Researcher: The site is a mostly helical surface where valines, leucines and an alanine lie beside arginines and acidic residues. A binder has to cover the greasy part without burying a charge that lacks a partner. The target is a DUF1844 domain-containing protein from Methylosinus, possibly just one domain of it.

Target sequence: MSAKEPIEEDITQTTASFALYSAYRLIVVVALAGIPLDESRLRDLETEALIDAAEVMEDMRPKASREAISSGLSVARELFEKYRSWRNSA

Starting nanobody: QVQLQESGGGLVEAGGSLRLSCLGSGLTSSILGMGWFRQAPGKEREFVASIILSIGITNYADSVKGRFTISRDNAKNTVYLQMSSLKPEDTAVYYCAGFLGSGETVWGQGTQVTVSS

In silico complex, binder last:
Amino acid sequence: MSAKEPIEEDITQTTASFALYSAYRLIVVVALAGIPLDESRLRDLETEALIDAAEVMEDMRPKASREAISSGLSVARELFEKYRSWRNSA
Amino acid sequence: QVQLQESGGGLVEAGGSLRLSCLGSGLTSSILGMGWFRQAPGKEREFVASIILSIGITNYADSVKGRFTISRDNAKNTVYLQMSSLKPEDTAVYYCAGFLGSGETVWGQGTQVTVSS
């Protein structure tokens, strides 16, 4: 029981962390490229970061629970939504 | 571990067209964006155009908008700069840049473009 629970939690946490790291790397590169981030581009960036995280997890952890990966993507998606909310209220 | 090689430079008459290529080799999956910069003799290097490889978003310097187009072929690890309506003021060494997620920038060796009047 405890071994399975930590493994599932690890997959969820790793997926969420990679999605956020992928987004960070894209934000850095967008800045280096001199490209301003409007709302449309931020949504594209989010979509790409989530896709990248899912692909990396499928490659690195091919036996990982799809539910745990999906849970991790949902965590990242919520943080993106909170960030967009914050930006739009200014 | 990432190398960039420009090609396609040369001599062209004003009003002409030229296409530059930038081929990436090595650990090219680490390159998330690419750009073109240029440096004329006695001037500072200036930004020309950029592209985010995964999503295709682009940016251009005002001086080249409407005349230059950056594009990509991710399958060939290549980025292009199509230059049209060339002017003598476009004469410069053109450098390809690769932007890594680490914040690092990798540069090519440069290719000379000369526009005669």
């Amino acid at each position: 029981m405890s071994a399975k629970e930590p493994i599932e939690e690890d997959i969820t946490q790793t997926t969420a962390s990679f999605a956020l790291y992928s987004a960070y790397r894209l934000i850095v590169v967008v800045a280096l490229a001199g490209i301003p981030l409007d709302e449309s581009r931020l949504r594209d960036l989010e979509t790409e970061a989530l896709i990248d995280a899912a692909e990396v997890m499928e490659d690195m952890r091919p036996k990982a629970s799809r539910e745990a990966i999906s849970s991790g993507l949902s965590v990242a998606r919520e943080l993106f939504e909170k960030y967009r909310s914050w930006r739009n209220s200014a | 571990q990432v190398q960039l090689q420009e090609s396609g430079g040369g001599l062209v008459e004003a009003g002409g067209s030229l296409r530059l290529s930038c081929l990436g080799s090595g650990l090219t999956s680490s390159i998330l964006g690419m750009g073109w910069f240029r440096q004329a003799p006695g001037k500072e290097r200036e930004f020309v155009a950029s592209i985010i490889l995964s999503i295709g978003i682009t940016n251009y310097a005002d001086s080249v908008k409407g005349r230059f187009t950056i594009s990509r072929d991710n399958a060939k690890n290549t980025v292009y700069l199509q230059m049209s309506s060339l002017k003598p003021e476009d004469t410069a060494v053109y450098y390809c840049a690769g932007f890594l997620g680490s914040g690092e920038t990798v540069w090519g060796q440069g290719t000379q473009v000369t526009v005669s009047s």

How does the nanobody sit?

Modeller: The structures here are predictions, and every effect on binding is computed from a model's assessment of the interface, not measured. Numbering runs sequentially along each chain, with no antibody scheme. Binder L32, I52 and F99, one from each CDR loop, surround target V29. In CDR2, binder S50 and N59 hydrogen-bond to the backbone of target A33 and G34. This design is our first baseline.

Researcher: The first candidate is L32W+I55L+F99Y. How does it fare?

Modeller: It comes out far behind in the prediction. In the baseline, binder L32 lies against target R25 and V29, I55 against target E48, and F99 against target V29, L32 and A33. The candidate has no reliable placement, so its contacts are unknown and no single substitution can be blamed.

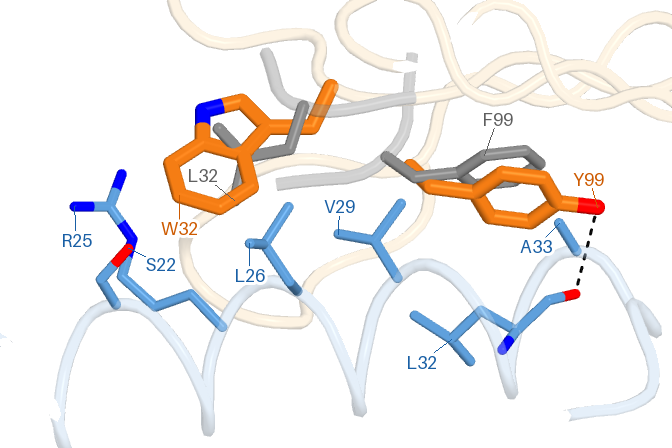
F99Y and L32W near target R25, V29, L32 and A33, with old side chains gray, new ones orange and target residues blue. Dashes in these pictures mark polar contacts in a single prediction; the text goes by what most predictions agree on, which may be fewer bonds.

Researcher: What about I57Y+G101S?

Modeller: That is predicted to bind much worse. Binder I57 rests on target I35 and R41, while G101 in CDR3 grazes target R25, V28 and V29. Both substitutions add bulk and a hydroxyl, which might crowd these spots, but the model cannot settle on a pose.

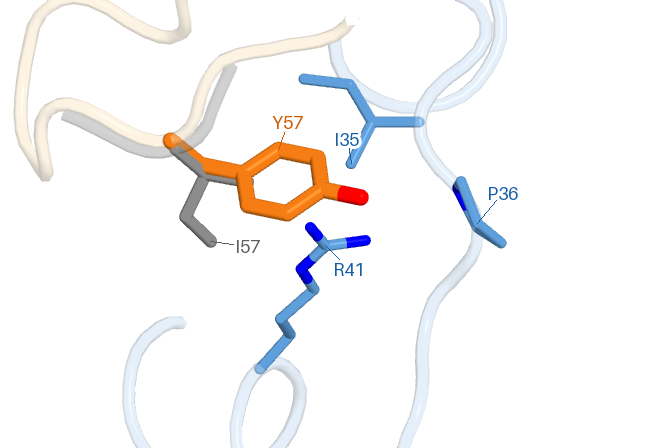
I57Y, overlaid on the baseline pose, near target I35, P36 and R41.

Researcher: And L32Y+I57D?

Modeller: It is far inferior by the score, with its position uncertain. Aspartate at binder 57 could in principle pair with target R41, but it would also put a charge against target I35. That may be costly, though the tyrosine in CDR1 clouds the reading.

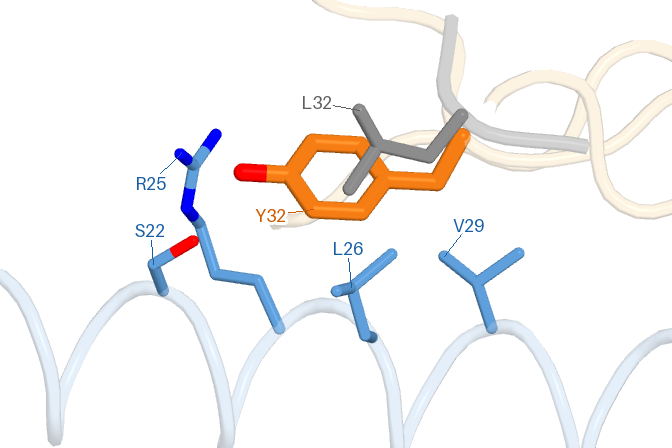
L32Y, overlaid on the baseline pose, near target S22, R25, L26 and V29.

Researcher: How does I52R+I57V do?

Modeller: The prediction puts it far behind, and the docking is unresolved. Binder I52 sits on target V29, V30 and I35, none of which can compensate an arginine's charge. That is a plausible cause, although shortening binder 57 could contribute.

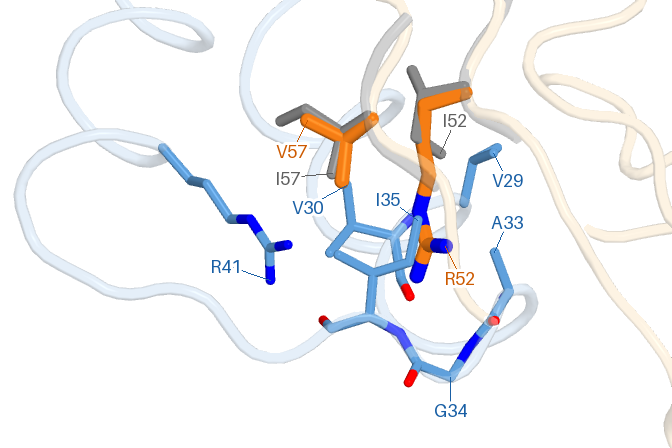
I52R and I57V, overlaid on the baseline pose, near target V29, V30, I35 and R41.

Researcher: Next is L32W+I52V+L100R.

Modeller: It is predicted to bind worse. Two side chains on target V29 change size, binder 32 growing and 52 shrinking, while L100, which only brushes the target, becomes charged. With no trustworthy structure, their effects cannot be separated.

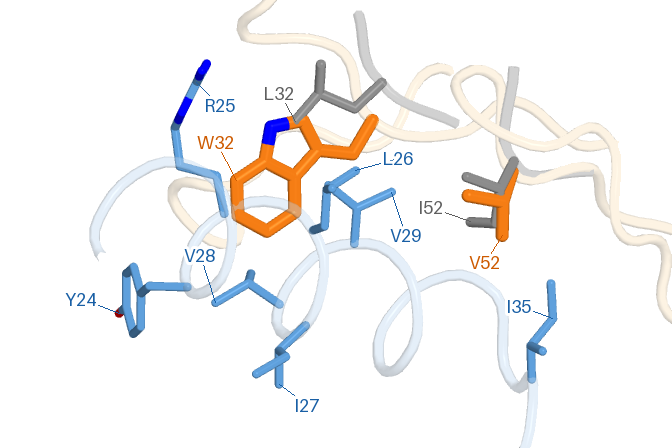
L32W and I52V, overlaid on the baseline pose, near target R25, L26, V29 and I35.

Researcher: What does S54T+I57S+F99M give?

Modeller: A candidate far inferior by the score. Binder S54, beside target E48, gains only a methyl group. However, serine at 57 offers less cover for target I35, and methionine at 99 replaces a flat ring with a flexible chain. Poorer hydrophobic packing is only an inference, since the pose is uncertain.

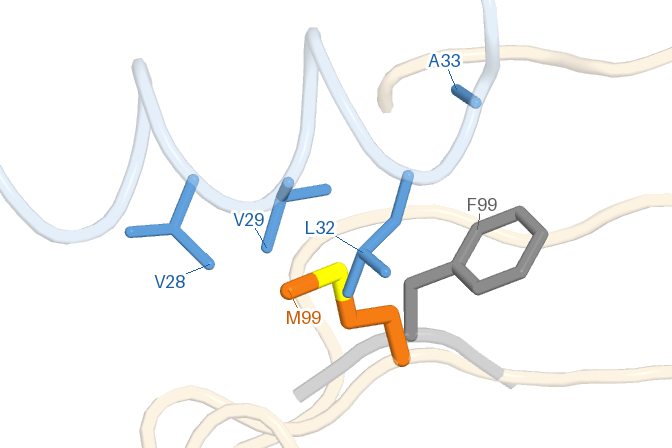
F99M, overlaid on the baseline pose, near target V28, V29, L32 and A33.

Researcher: And L32I alone?

Modeller: It comes out behind in the prediction. Isoleucine is as greasy as leucine but branches closer to the backbone, so shape probably matters where binder 32 meets target R25 and V29. The new arrangement is too doubtful to confirm that.

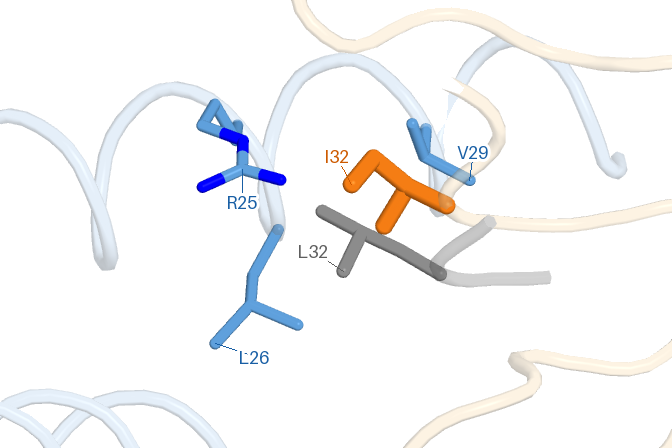
L32I near target R25, L26 and V29.

Researcher: What happens with L32F+I55L+F99W?

Modeller: Predicted binding is much worse, and no convincing complex emerges. Binder 32 and 99 both grow around target V29. Tryptophan may fit the phenylalanine's place poorly, but either of the other substitutions could be involved.

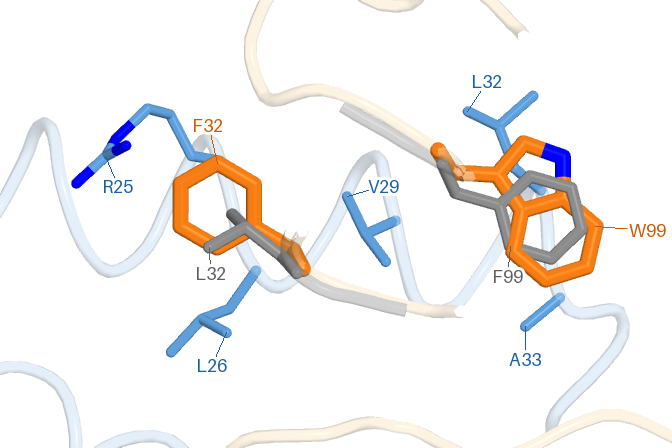
F99W and L32F, overlaid on the baseline pose, near target R25, V29, L32 and A33.

Researcher: And I55L+F99L?

Modeller: By the score it is far inferior, again without a dependable pose. Binder 55 merely changes its branching beside target E48, while 99 loses the ring spanning target V29, L32 and A33. I suspect the ring, though this pair does not isolate it.

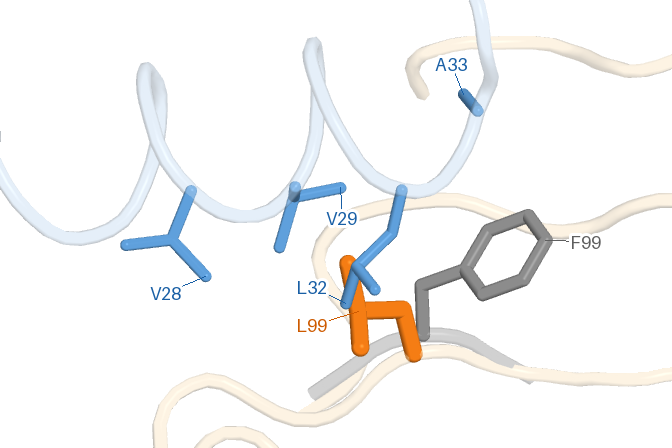
F99L, overlaid on the baseline pose, near target V28, V29, L32 and A33.

Researcher: How about L32Y+G101E+G103R?

Modeller: It falls far behind in the prediction. Binder G101 and G103 both skim target V28, so long charged side chains could crowd that nonpolar surface or reshape CDR3. The placement is unreliable, and the tyrosine may also play a part.

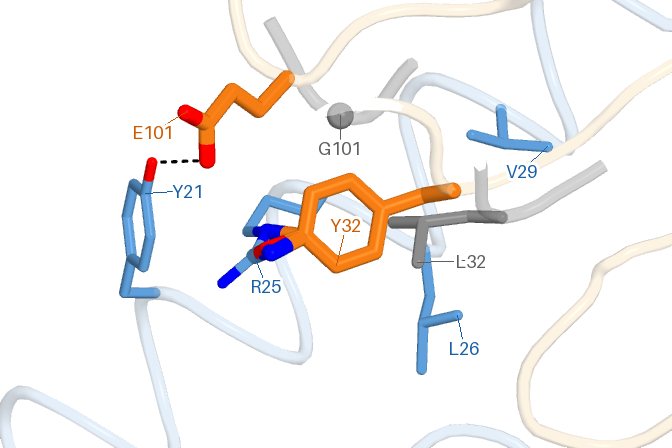
L32Y and G101E near target Y21, R25, L26 and V29.

Researcher: What about L32I+G103L?

Modeller: It is predicted to bind much worse, a larger deficit than with L32I alone. That suggests leucine at binder 103 adds a cost, perhaps for lack of room by target V28 and L32. Neither candidate has a pose firm enough to show it.

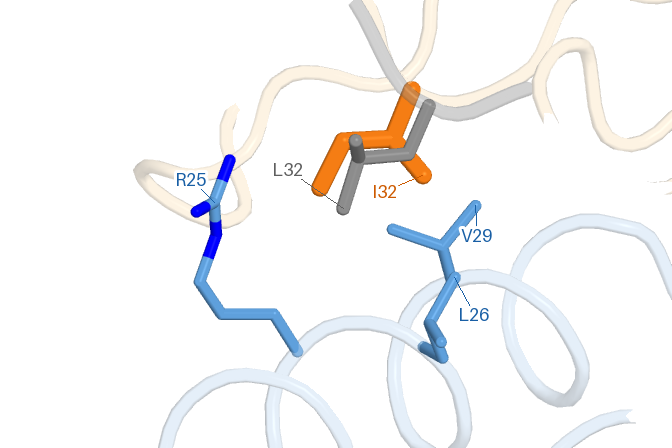
L32I near target R25, L26 and V29.

Researcher: Then I55L+F99Y+L100R?

Modeller: This comes out ahead in the prediction and becomes the baseline. Binder L55 keeps target E48 and also reaches target L45, a natural hydrophobic partner. Y99 retains the ring's contacts with target V29, L32 and A33, while R100 only grazes target V28, V29 and L32. All three appeared in losing candidates, so context matters, and none earns the credit alone.

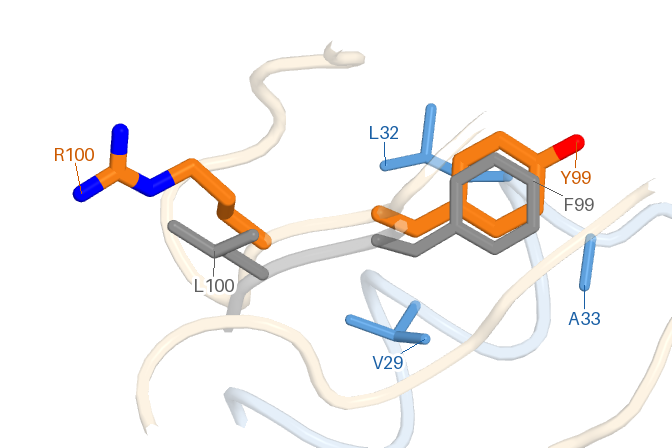
F99Y and L100R near target V29, L32 and A33.

Researcher: From there, what does G33F+S50R+I57L do?

Modeller: It is far inferior by the score, and its binding mode is unclear. Binder G33 sits just off target V29, and S50 hydrogen-bonds to the backbone of target A33. Large side chains there could force the surfaces apart and break that bond, while leucine at 57 may alter the fit against target I35.

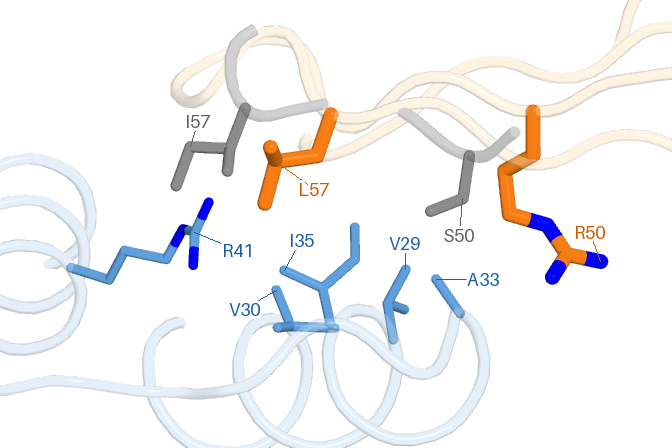
I57L and S50R near target V29, A33, I35 and R41.

Researcher: And I52V by itself?

Modeller: It is predicted to bind better, so it joins the baseline. Binder V52 still touches target V29 and V30 but no longer I35. Losing a contact does not explain a gain; perhaps the smaller hydrophobic side chain lets the loop settle more comfortably.

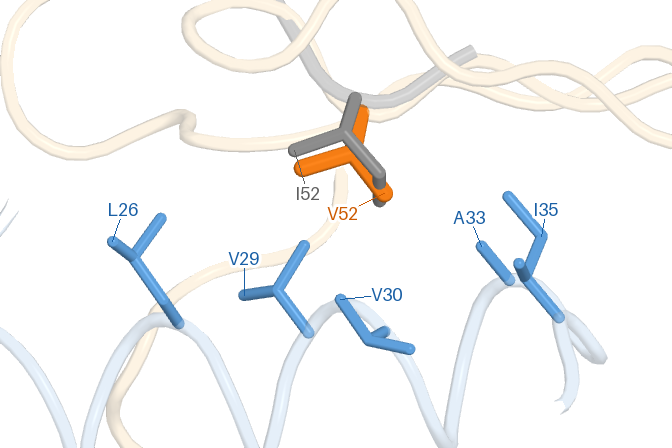
I52V near target V29, V30 and I35.

Researcher: What about Y99K?

Modeller: The prediction leaves it far behind, with no credible docking. Lysine removes the ring and brings a charge to target V29, L32 and A33. This single substitution supports the inference that the patch prefers an uncharged ring.

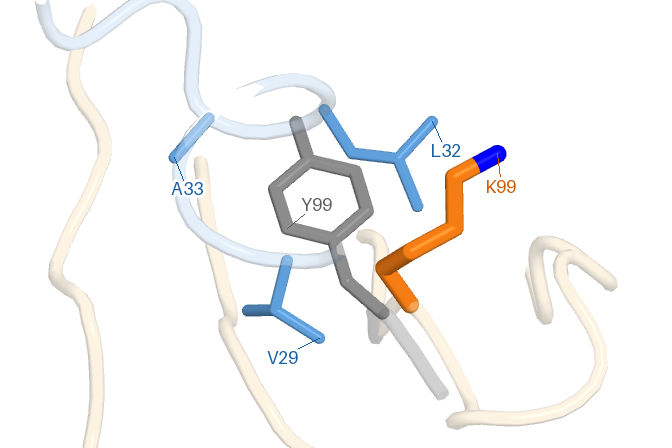
Y99K, overlaid on the baseline pose, near target V29, L32 and A33.

Researcher: And G101N?

Modeller: That is predicted to bind much worse. Binder G101 lightly touches target Y24, R25, V28 and V29. Asparagine may not fit, or the loop may need glycine's backbone freedom; the uncertain pose cannot distinguish these. Either would fit the losses involving serine and glutamate here.

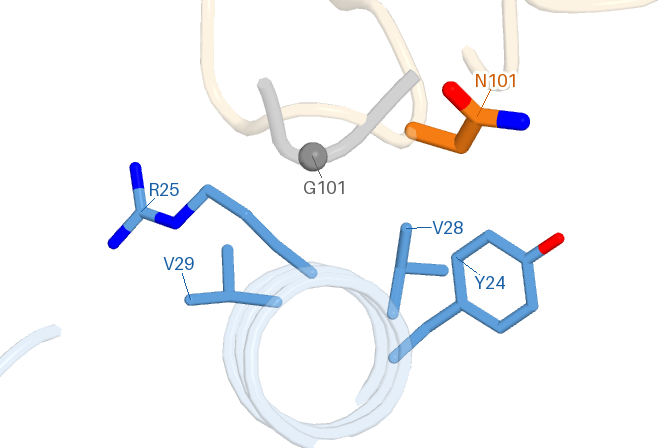
G101N near target Y24, R25, V28 and V29.

Researcher: How does L32W+S54R fare?

Modeller: It is superior by the score, and both substitutions are kept. Binder W32 holds target R25 and V29 and extends to S22 and L26. Binder 54, formerly just resting against target E48, now also lies on L26 and forms salt bridges with E48 and D52. Binder I57 loses its contact with target R41. Wider cover and charge pairing could both help, but they arrive together, and L32W featured in earlier losses.

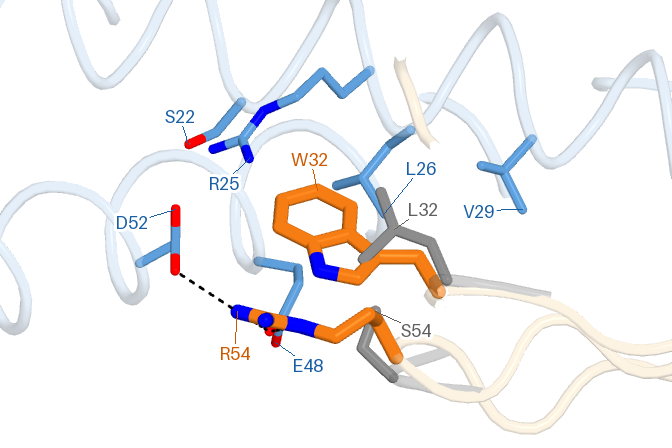
L32W and S54R near target S22, R25, L26, V29, E48 and D52.

Researcher: Which design is best overall?

Modeller: That one, carrying L32W+I52V+S54R+I55L+F99Y+L100R. It is predicted to bind far better than the start, with a confidently modelled interface.

Final sequence: QVQLQESGGGLVEAGGSLRLSCLGSGLTSSIWGMGWFRQAPGKEREFVASIVLRLGITNYADSVKGRFTISRDNAKNTVYLQMSSLKPEDTAVYYCAGYRGSGETVWGQGTQVTVSS

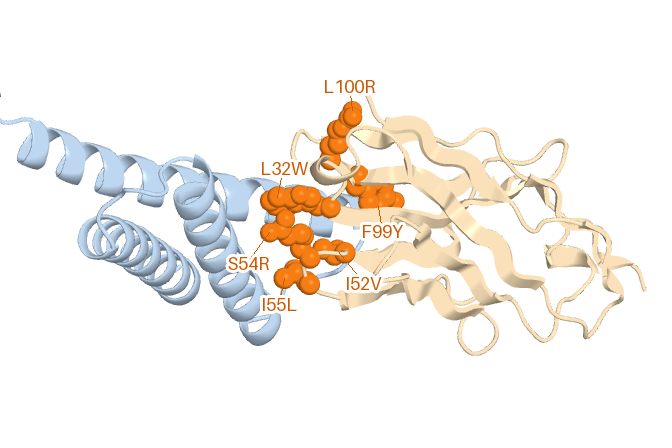
The whole final complex, with the target pale blue, the binder pale orange and side chains that differ from the start as orange spheres.

Researcher: So what does this target want from a binder?

Modeller: The predictions favor hydrophobic cover around target V29: tryptophan at binder 32, at least alongside R54, a compact valine at 52, and a tyrosine or phenylalanine ring at 99. They favor arginine at binder 54 facing target E48 and D52, and leucine at 55 against target L45, though neither is tested alone. The best design also keeps binder S50 and N59 bonded to the target backbone, and I57 on target I35.

They disfavor lysine at binder 99, isoleucine at 32, and replacing the glycines at 101 and 103. Charges at 52 or 57 and bulk at 33 or 50 also look unfavorable, on weaker evidence from combined substitutions. Overall, the predictions favor closely fitted, uncharged side chains over the greasy center, with positive charge where the target's acidic residues can pair with it.